# A nanobody against the helices and tail of an HPr protein

This site asks a binder to cover greasy side chains that lie among charged ones. Two helices and a tail mix leucine, isoleucine and methionine with lysines and carboxylates, which are costly to bury without a partner. The target is a phosphotransferase system HPr family protein from Spirochaetaceae, and the binder is a nanobody.

Target sequence: MITRELTVTNPKGIHVRPSGLLYKAALKHQSRIVLSKNGQQADCREIVMILALGAQQGDIITLQVEGPDEVEAAAEIEEIFSLNFMDTD

Starting nanobody: QVQLVESGGGLVQAGGSLRLSCAASGSISSINAMGWYRQAPGKQRELVATISTFGIIEYADSVKGRFTISRDNAKNTVYLQMNSLKPEDTAVYYCRHREKVGRSLEDYWGQGTQVTVSS

Co-folded model of the target and the binder:
């Protein structure tokens, strides 16, 4: 299992389009991808759960990835955060 | 420091196709996204398509299904295949290279290439 802490840096937070990127990344991988904020968890295969996090600029998000391709899956999620959600904000 | 070389613009009739290319050179970060923005006369520059090193892709809603972005990481080159072109696609298309440098995002822009779609 891989655990990371990621910061939301995009001004509008994780709204519909950023959530779509995380959802699509989760569909590419066999590993389970979970984001957590203040104890609230979101399985990234469920886009409504991602939206429900209500993640805003400056929030610290815990990423947990477990499965056969966890290294690649975690790296893809980290890239999305690093590139500020690919201009979806 | 990144330099961008754009090519592939021009004049085409509605329903036609064009392919844009943009090659990046210089000191290129391993975490980057490349793509195109466009600006029509009297409008703000808008995203068209972007693709990350990992192959994460985002399109503007107005081009989904008609445009396809791809990249060759070995050549640091991005391609935009534009099919089913409409007069509304007429704009200057700017290549954009965005990369993470420390804690900052850095943007580099091409000089732009004109795409004109006639009725």
């Amino acid at each position: 299992m891989i655990t990371r802490e990621l910061t939301v840096t995009n001004p509008k937070g994780i709204h519909v389009r950023p959530s779509g990127l995380l959802y699509k990344a989760a569909l590419k991988h066999q590993s389970r991808i979970v984001l957590s904020k203040n104890g609230q968890q979101a399985d990234c295969r469920e886009i409504v759960m991602i939206l429900a996090l209500g993640a805003q600029q400056g929030d610290i998000i815990t990423l947990q990835v477990e499965g056969p391709d966890e290294v690649e899956a975690a790296a893809e999620i980290e890239e999305i955060f690093s590139l500020n959600f690919m201009d979806t904000d | 420091q990144v330099q961008l070389v754009e090519s592939g613009g021009g004049l085409v009739q509605a329903g036609g196709s064009l392919r844009l290319s943009c090659a990046a050179s210089g000191s290129i970060s391993s975490i980057n996204a490349m793509g195109w923005y466009r600006q029509a006369p009297g409008k703000q520059r808008e995203l068209v398509a972007t693709i990350s090193t990992f192959g994460i892709i985002e399109y503007a809603d107005s081009v989904k299904g008609r445009f396809t972005i791809s990249r060759d990481n070995a050549k640091n080159t991005v391609y935009l295949q534009m099919n089913s072109l409409k007069p509304e696609d007429t704009a200057v298309y700017y290549c954009r290279h965005r990369e993470k440098v420390g804690r900052s995002l850095e943007d580099y822009w091409g000089q732009g290439t004109q795409v004109t779609v006639s009725s």

Everything said here about structures and binding comes from computational prediction, not measurement. Numbering is sequential along each chain and follows no antibody scheme.

At the start, the nanobody's CDR2 lies against the target's Glu76, Glu79, Ile80 and Met86, while CDR3 reaches Ser82, Leu83, Asn84 and Asp87. Each variant is built on and compared with the reference, the best design so far.

## CDR3 and CDR2 beside the helices

L105I greatly weakens predicted affinity. The binder's Leu105, in CDR3, rests on the target's Leu83 and Asn84, but with isoleucine no reliable complex emerges. The two side chains are equally large and similarly greasy, so branching next to the backbone probably spoils the fit or the loop's shape.

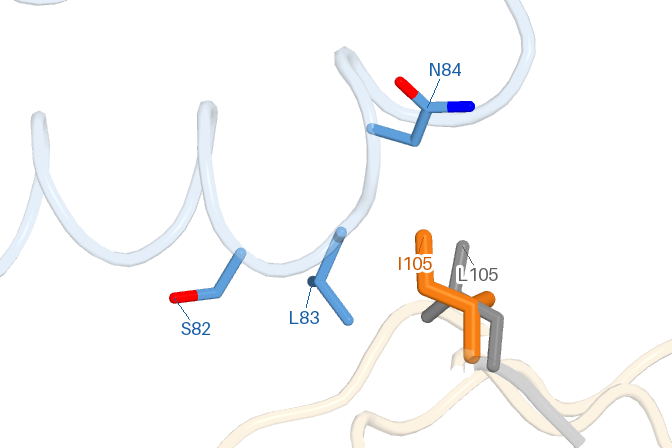
L105I beside target Ser82, Leu83 and Asn84, with the old side chain gray, the new one orange and target residues blue. The close-ups each come from a single predicted structure, whose polar contacts are dashed; a bond that most other predictions lack is treated as absent in the text.

Relative to the reference, I56Y makes the predicted interaction neither stronger nor weaker, and is not kept. In CDR2, Ile56 covers the target's Glu76, Ile80 and Met86. Tyrosine retains these contacts, reaches Leu21 and hydrogen-bonds to Glu76. However, the binder's Tyr37 and Arg96 lose their bonds to target Asp87, so gains and losses may cancel.

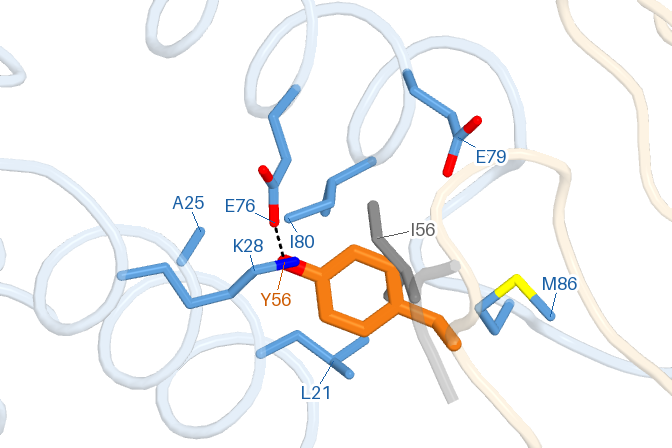
I56Y among target Leu21, Glu76, Ile80 and Met86.

The variant with T50P and I51T underperforms the reference in prediction. Both original CDR2 residues only graze the target's Met86, with Thr50 also near Asp87, yet the variant's placement becomes uncertain. Proline removes a backbone hydrogen-bond donor and threonine replaces a hydrophobic side chain, so either could unsettle the base of the loop.

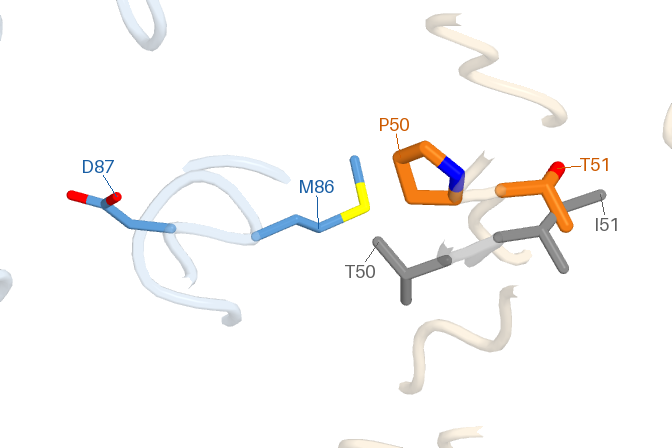
T50P and I51T near target Met86 and Asp87.

Predicted affinity following S52K and Y59R turns out far lower, and no dependable pose remains. The binder's Ser52 hydrogen-bonds to target Glu79 and nestles against Met86, whereas its Tyr59 only brushes target Arg17. Lysine might complement Glu79 in charge yet be too long for the space, though this pair cannot assign blame.

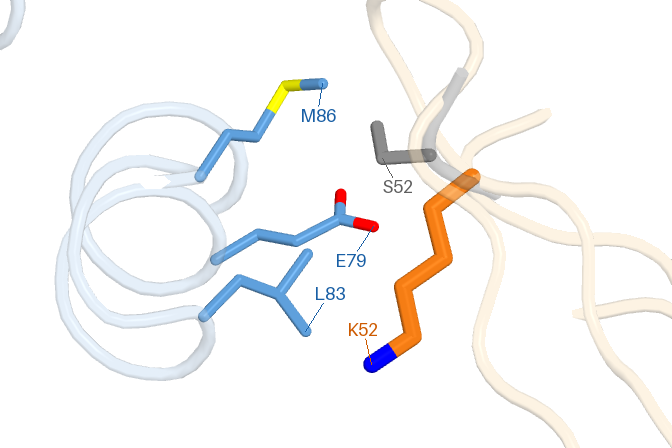
S52K beside target Glu79, Leu83 and Met86.

## Along the CDR2 loop

Engineered into the reference, Y59W tightens predicted binding, and this variant becomes the reference. Tryptophan makes no lasting target contact in place of tyrosine's faint one with Arg17. Its neighbor Glu58 now leans on the target's Met86, but the contacts do not clearly explain the gain.

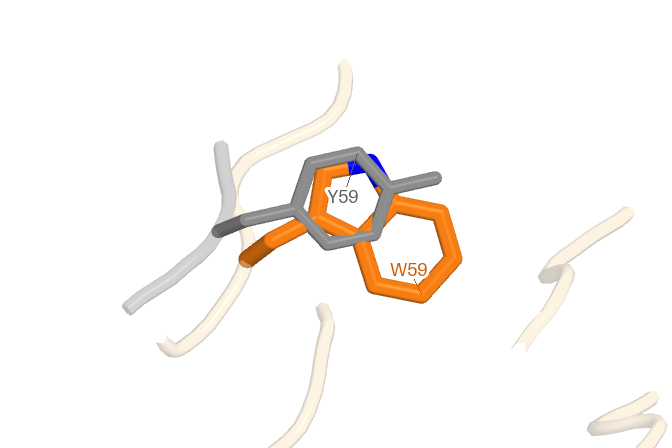
Y59W, with no target residue close enough to be drawn.

Of the reference and the variant with T53S and E58D, the better predicted binder is the reference, by far. Ser53 still hydrogen-bonds to target Glu79, as Thr53's backbone does. The shorter Asp58 keeps the salt bridge to target Arg17, adds one to Lys24 and touches Leu21. Yet binder positions 52, 56 and 58 all lose contact with Met86, suggesting that an extra charge pair cannot repay uncovering this methionine.

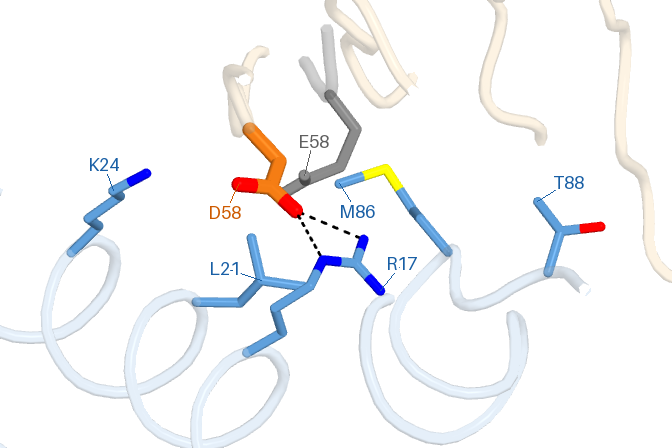
E58D among target Arg17, Leu21, Lys24, Met86 and Thr88.

F54H weakens predicted affinity. At the tip of CDR2, Phe54 lies over the target's Ala75, Glu76 and Glu79, and its backbone bonds to Glu79. Histidine keeps all this and adds another hydrogen bond to Glu79. A count of bonds would therefore mislead, perhaps because a polar ring costs more to withdraw from water.

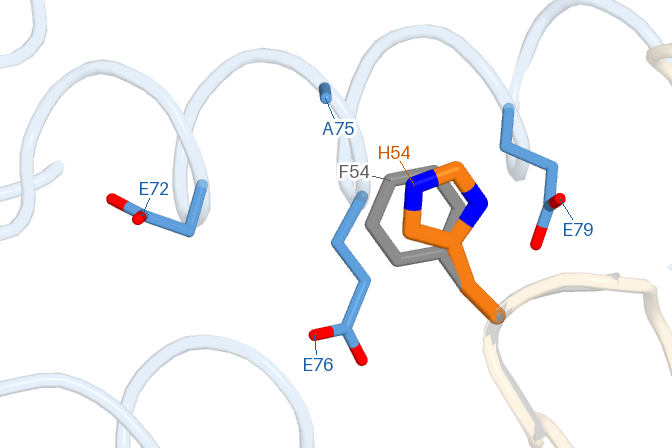
F54H over target Ala75, Glu76 and Glu79.

## Around Leu83 and Met86

Relative to the reference, S52V with L105I makes the predicted interaction much weaker, with no trustworthy pose. Valine lacks the hydroxyl that Ser52 offers target Glu79, and the edit at 105 again alters the residue resting on Leu83 and Asn84. Since L105I is damaging alone, this says little about valine.

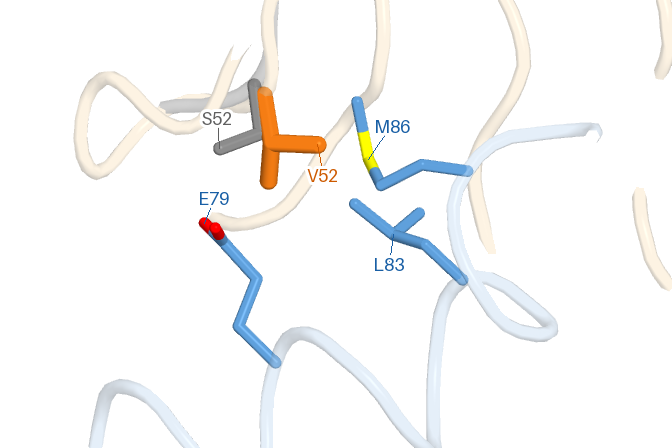
S52V overlaid on the reference pose, near target Glu79, Leu83 and Met86.

The A33K variant underperforms the reference in prediction. Ala33, in CDR1, lightly touches the target's Leu83 and Met86. Lysine lies against Leu83, bonds to its backbone and forms a salt bridge with Asp89, but the pose shifts. The binder's Ile31 leaves Leu83, and its Ser52 and Ile56 leave Met86, so the long side chain seems to buy polar contacts at the expense of hydrophobic ones.

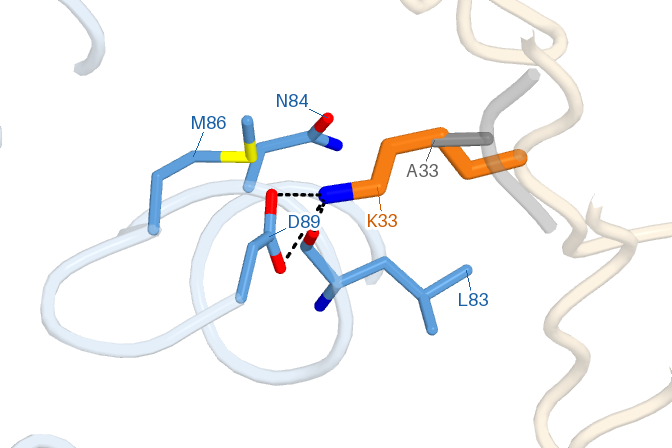
A33K near target Leu83, Met86 and Asp89.

## The tip of CDR2

Predicted affinity following T53Y and F54L turns out higher, and both edits enter the reference. Both positions keep their backbone bonds to target Glu79, and leucine covers Ala75, Glu76 and Glu79 as phenylalanine does. The binder's Arg98 adds packing against target Asp87, while its Glu58 loses the salt bridge to Arg17. Leucine may fit the helix better, but the contacts neither explain the gain nor separate the edits.

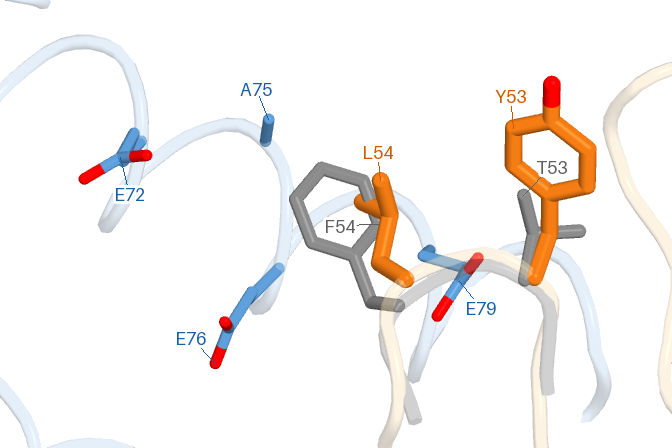
T53Y and F54L beside target Ala75, Glu76 and Glu79.

Engineered into the reference, T50I and L54F loosen predicted binding. Ile50, like threonine, only skims the target's Met86 and Thr88, and the restored phenylalanine misses Glu76. The bridge from binder Glu58 to target Arg17 returns, but binder Arg98 loses its bridge to Asp87 and Ala33 leaves Met86. This is consistent with a preference for leucine, although T50I could be responsible.

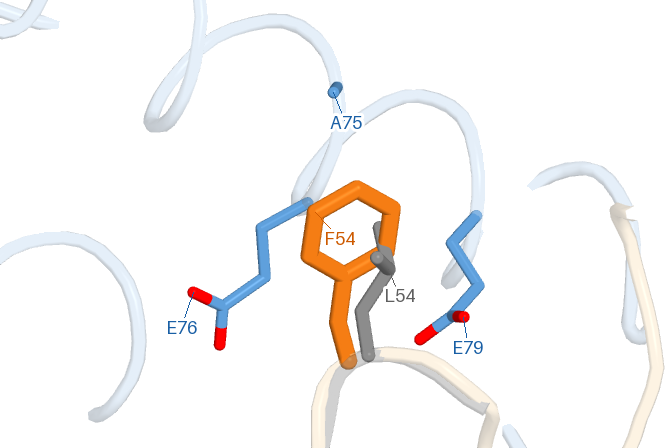
L54F over target Ala75, Glu76 and Glu79.

## From the Ser82 edge across the helices

Of the reference and the K100Y variant, the reference is predicted to bind far better. Lys100, in CDR3, makes only glancing contact with target Ser82, yet tyrosine leaves the pose unresolved. A flexible, positively charged side chain may suit this polar edge better than a rigid ring.

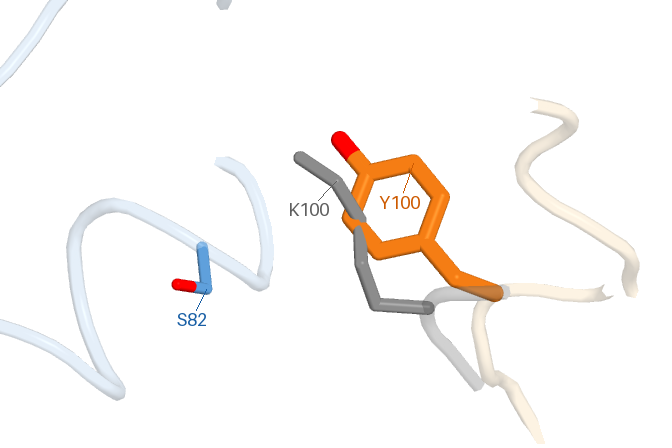
K100Y overlaid on the reference pose, beside target Ser82.

S52N sharply weakens predicted affinity. Ser52 sits against the target's Glu79 and Met86, hydrogen-bonding to the former, and with asparagine no convincing complex forms. Asparagine can also donate a hydrogen bond, so its larger size or different geometry is the likely obstacle.

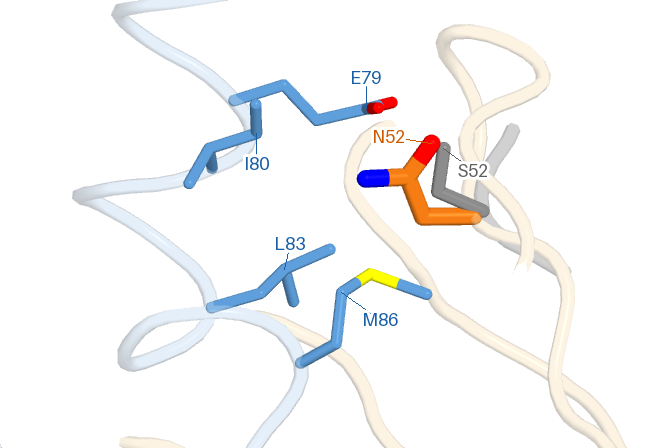
S52N overlaid on the reference pose, among target Glu79, Ile80, Leu83 and Met86.

Relative to the reference, I56M with K100R makes the predicted interaction stronger, and both are carried forward. Met56 keeps isoleucine's contacts with target Glu76, Ile80 and Met86 and extends to Leu21, Lys24, Ala25 and Lys28, bridging the helices. Where lysine only grazes target Ser82, Arg100 hydrogen-bonds to its backbone and to Thr9 and Asn84. The binder's Gly55 backbone also gains a bond to target Lys28, and its Tyr37 one to Asp87. Flexible hydrophobic reach and arginine's several donors could both help, but neither edit is tested alone.

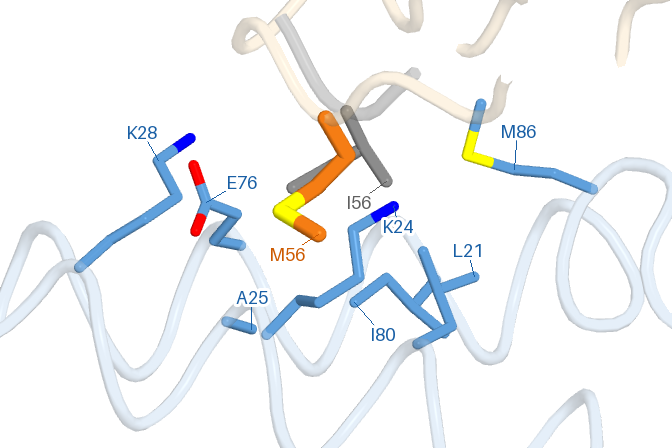
I56M among target Leu21, Lys24, Ala25, Lys28, Glu76, Ile80 and Met86.

On this new reference, the S52N variant underperforms by a wide predicted margin. Ser52 still engages the target's Glu79 and Met86, and asparagine again yields no credible pose. The added contacts elsewhere apparently cannot compensate.

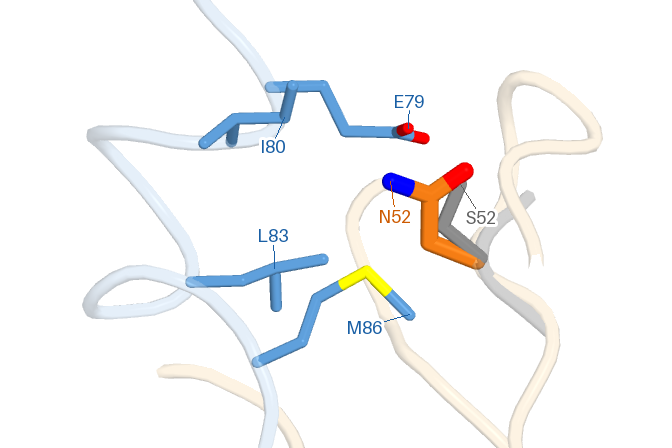
S52N overlaid on the updated reference pose, near target Glu79, Ile80, Leu83 and Met86.

Predicted affinity following I57V turns out essentially unchanged, so the reference stays. This CDR2 residue bonds to target Lys24 through its backbone, which valine does equally. The missing carbon probably contributes little to the interface.

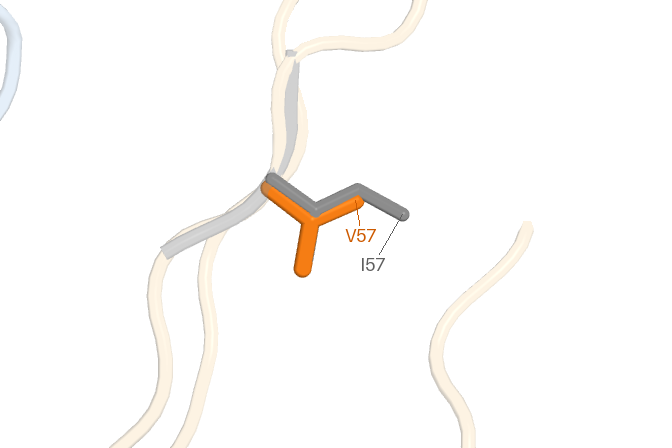
I57V, with no target residue close enough to be drawn.

## What the target wants

The best design carries T53Y, F54L, I56M, Y59W and K100R. It has a confidently modelled interface and is predicted to bind far better than the starting nanobody.

Final nanobody: QVQLVESGGGLVQAGGSLRLSCAASGSISSINAMGWYRQAPGKQRELVATISYLGMIEWADSVKGRFTISRDNAKNTVYLQMNSLKPEDTAVYYCRHRERVGRSLEDYWGQGTQVTVSS

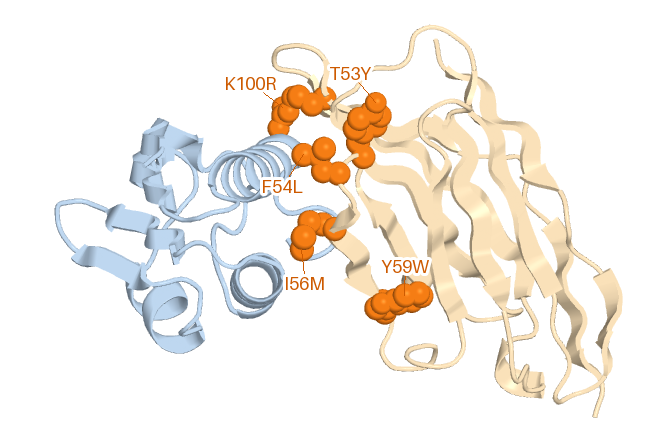
The whole final complex, with the target pale blue, the binder pale orange and side chains that differ from the start as orange spheres.

The predictions favor a CDR2 that keeps the target's Met86 covered and bonds to Glu79. That means a small serine at binder position 52, a nonpolar side chain at 54 and a hydrophobic one at 56 spanning the helices. Leu54 and Met56 fill the latter roles, though each arrives with a partner edit, as does Tyr53. Trp59 is favored without steadily touching the target.

Elsewhere, the predictions favor leucine at binder position 105 against target Leu83 and Asn84, and a long, basic side chain at 100 near Ser82. The binder's Tyr37 and Arg96 supply polar partners for target Asp87, and its Glu58 pairs with Lys24.

They disfavor enlarging Ser52, lysine at 33, histidine at 54, tyrosine at 100 and isoleucine at 105. New salt bridges are a poor trade in these models when they come with lost packing on the target's Met86.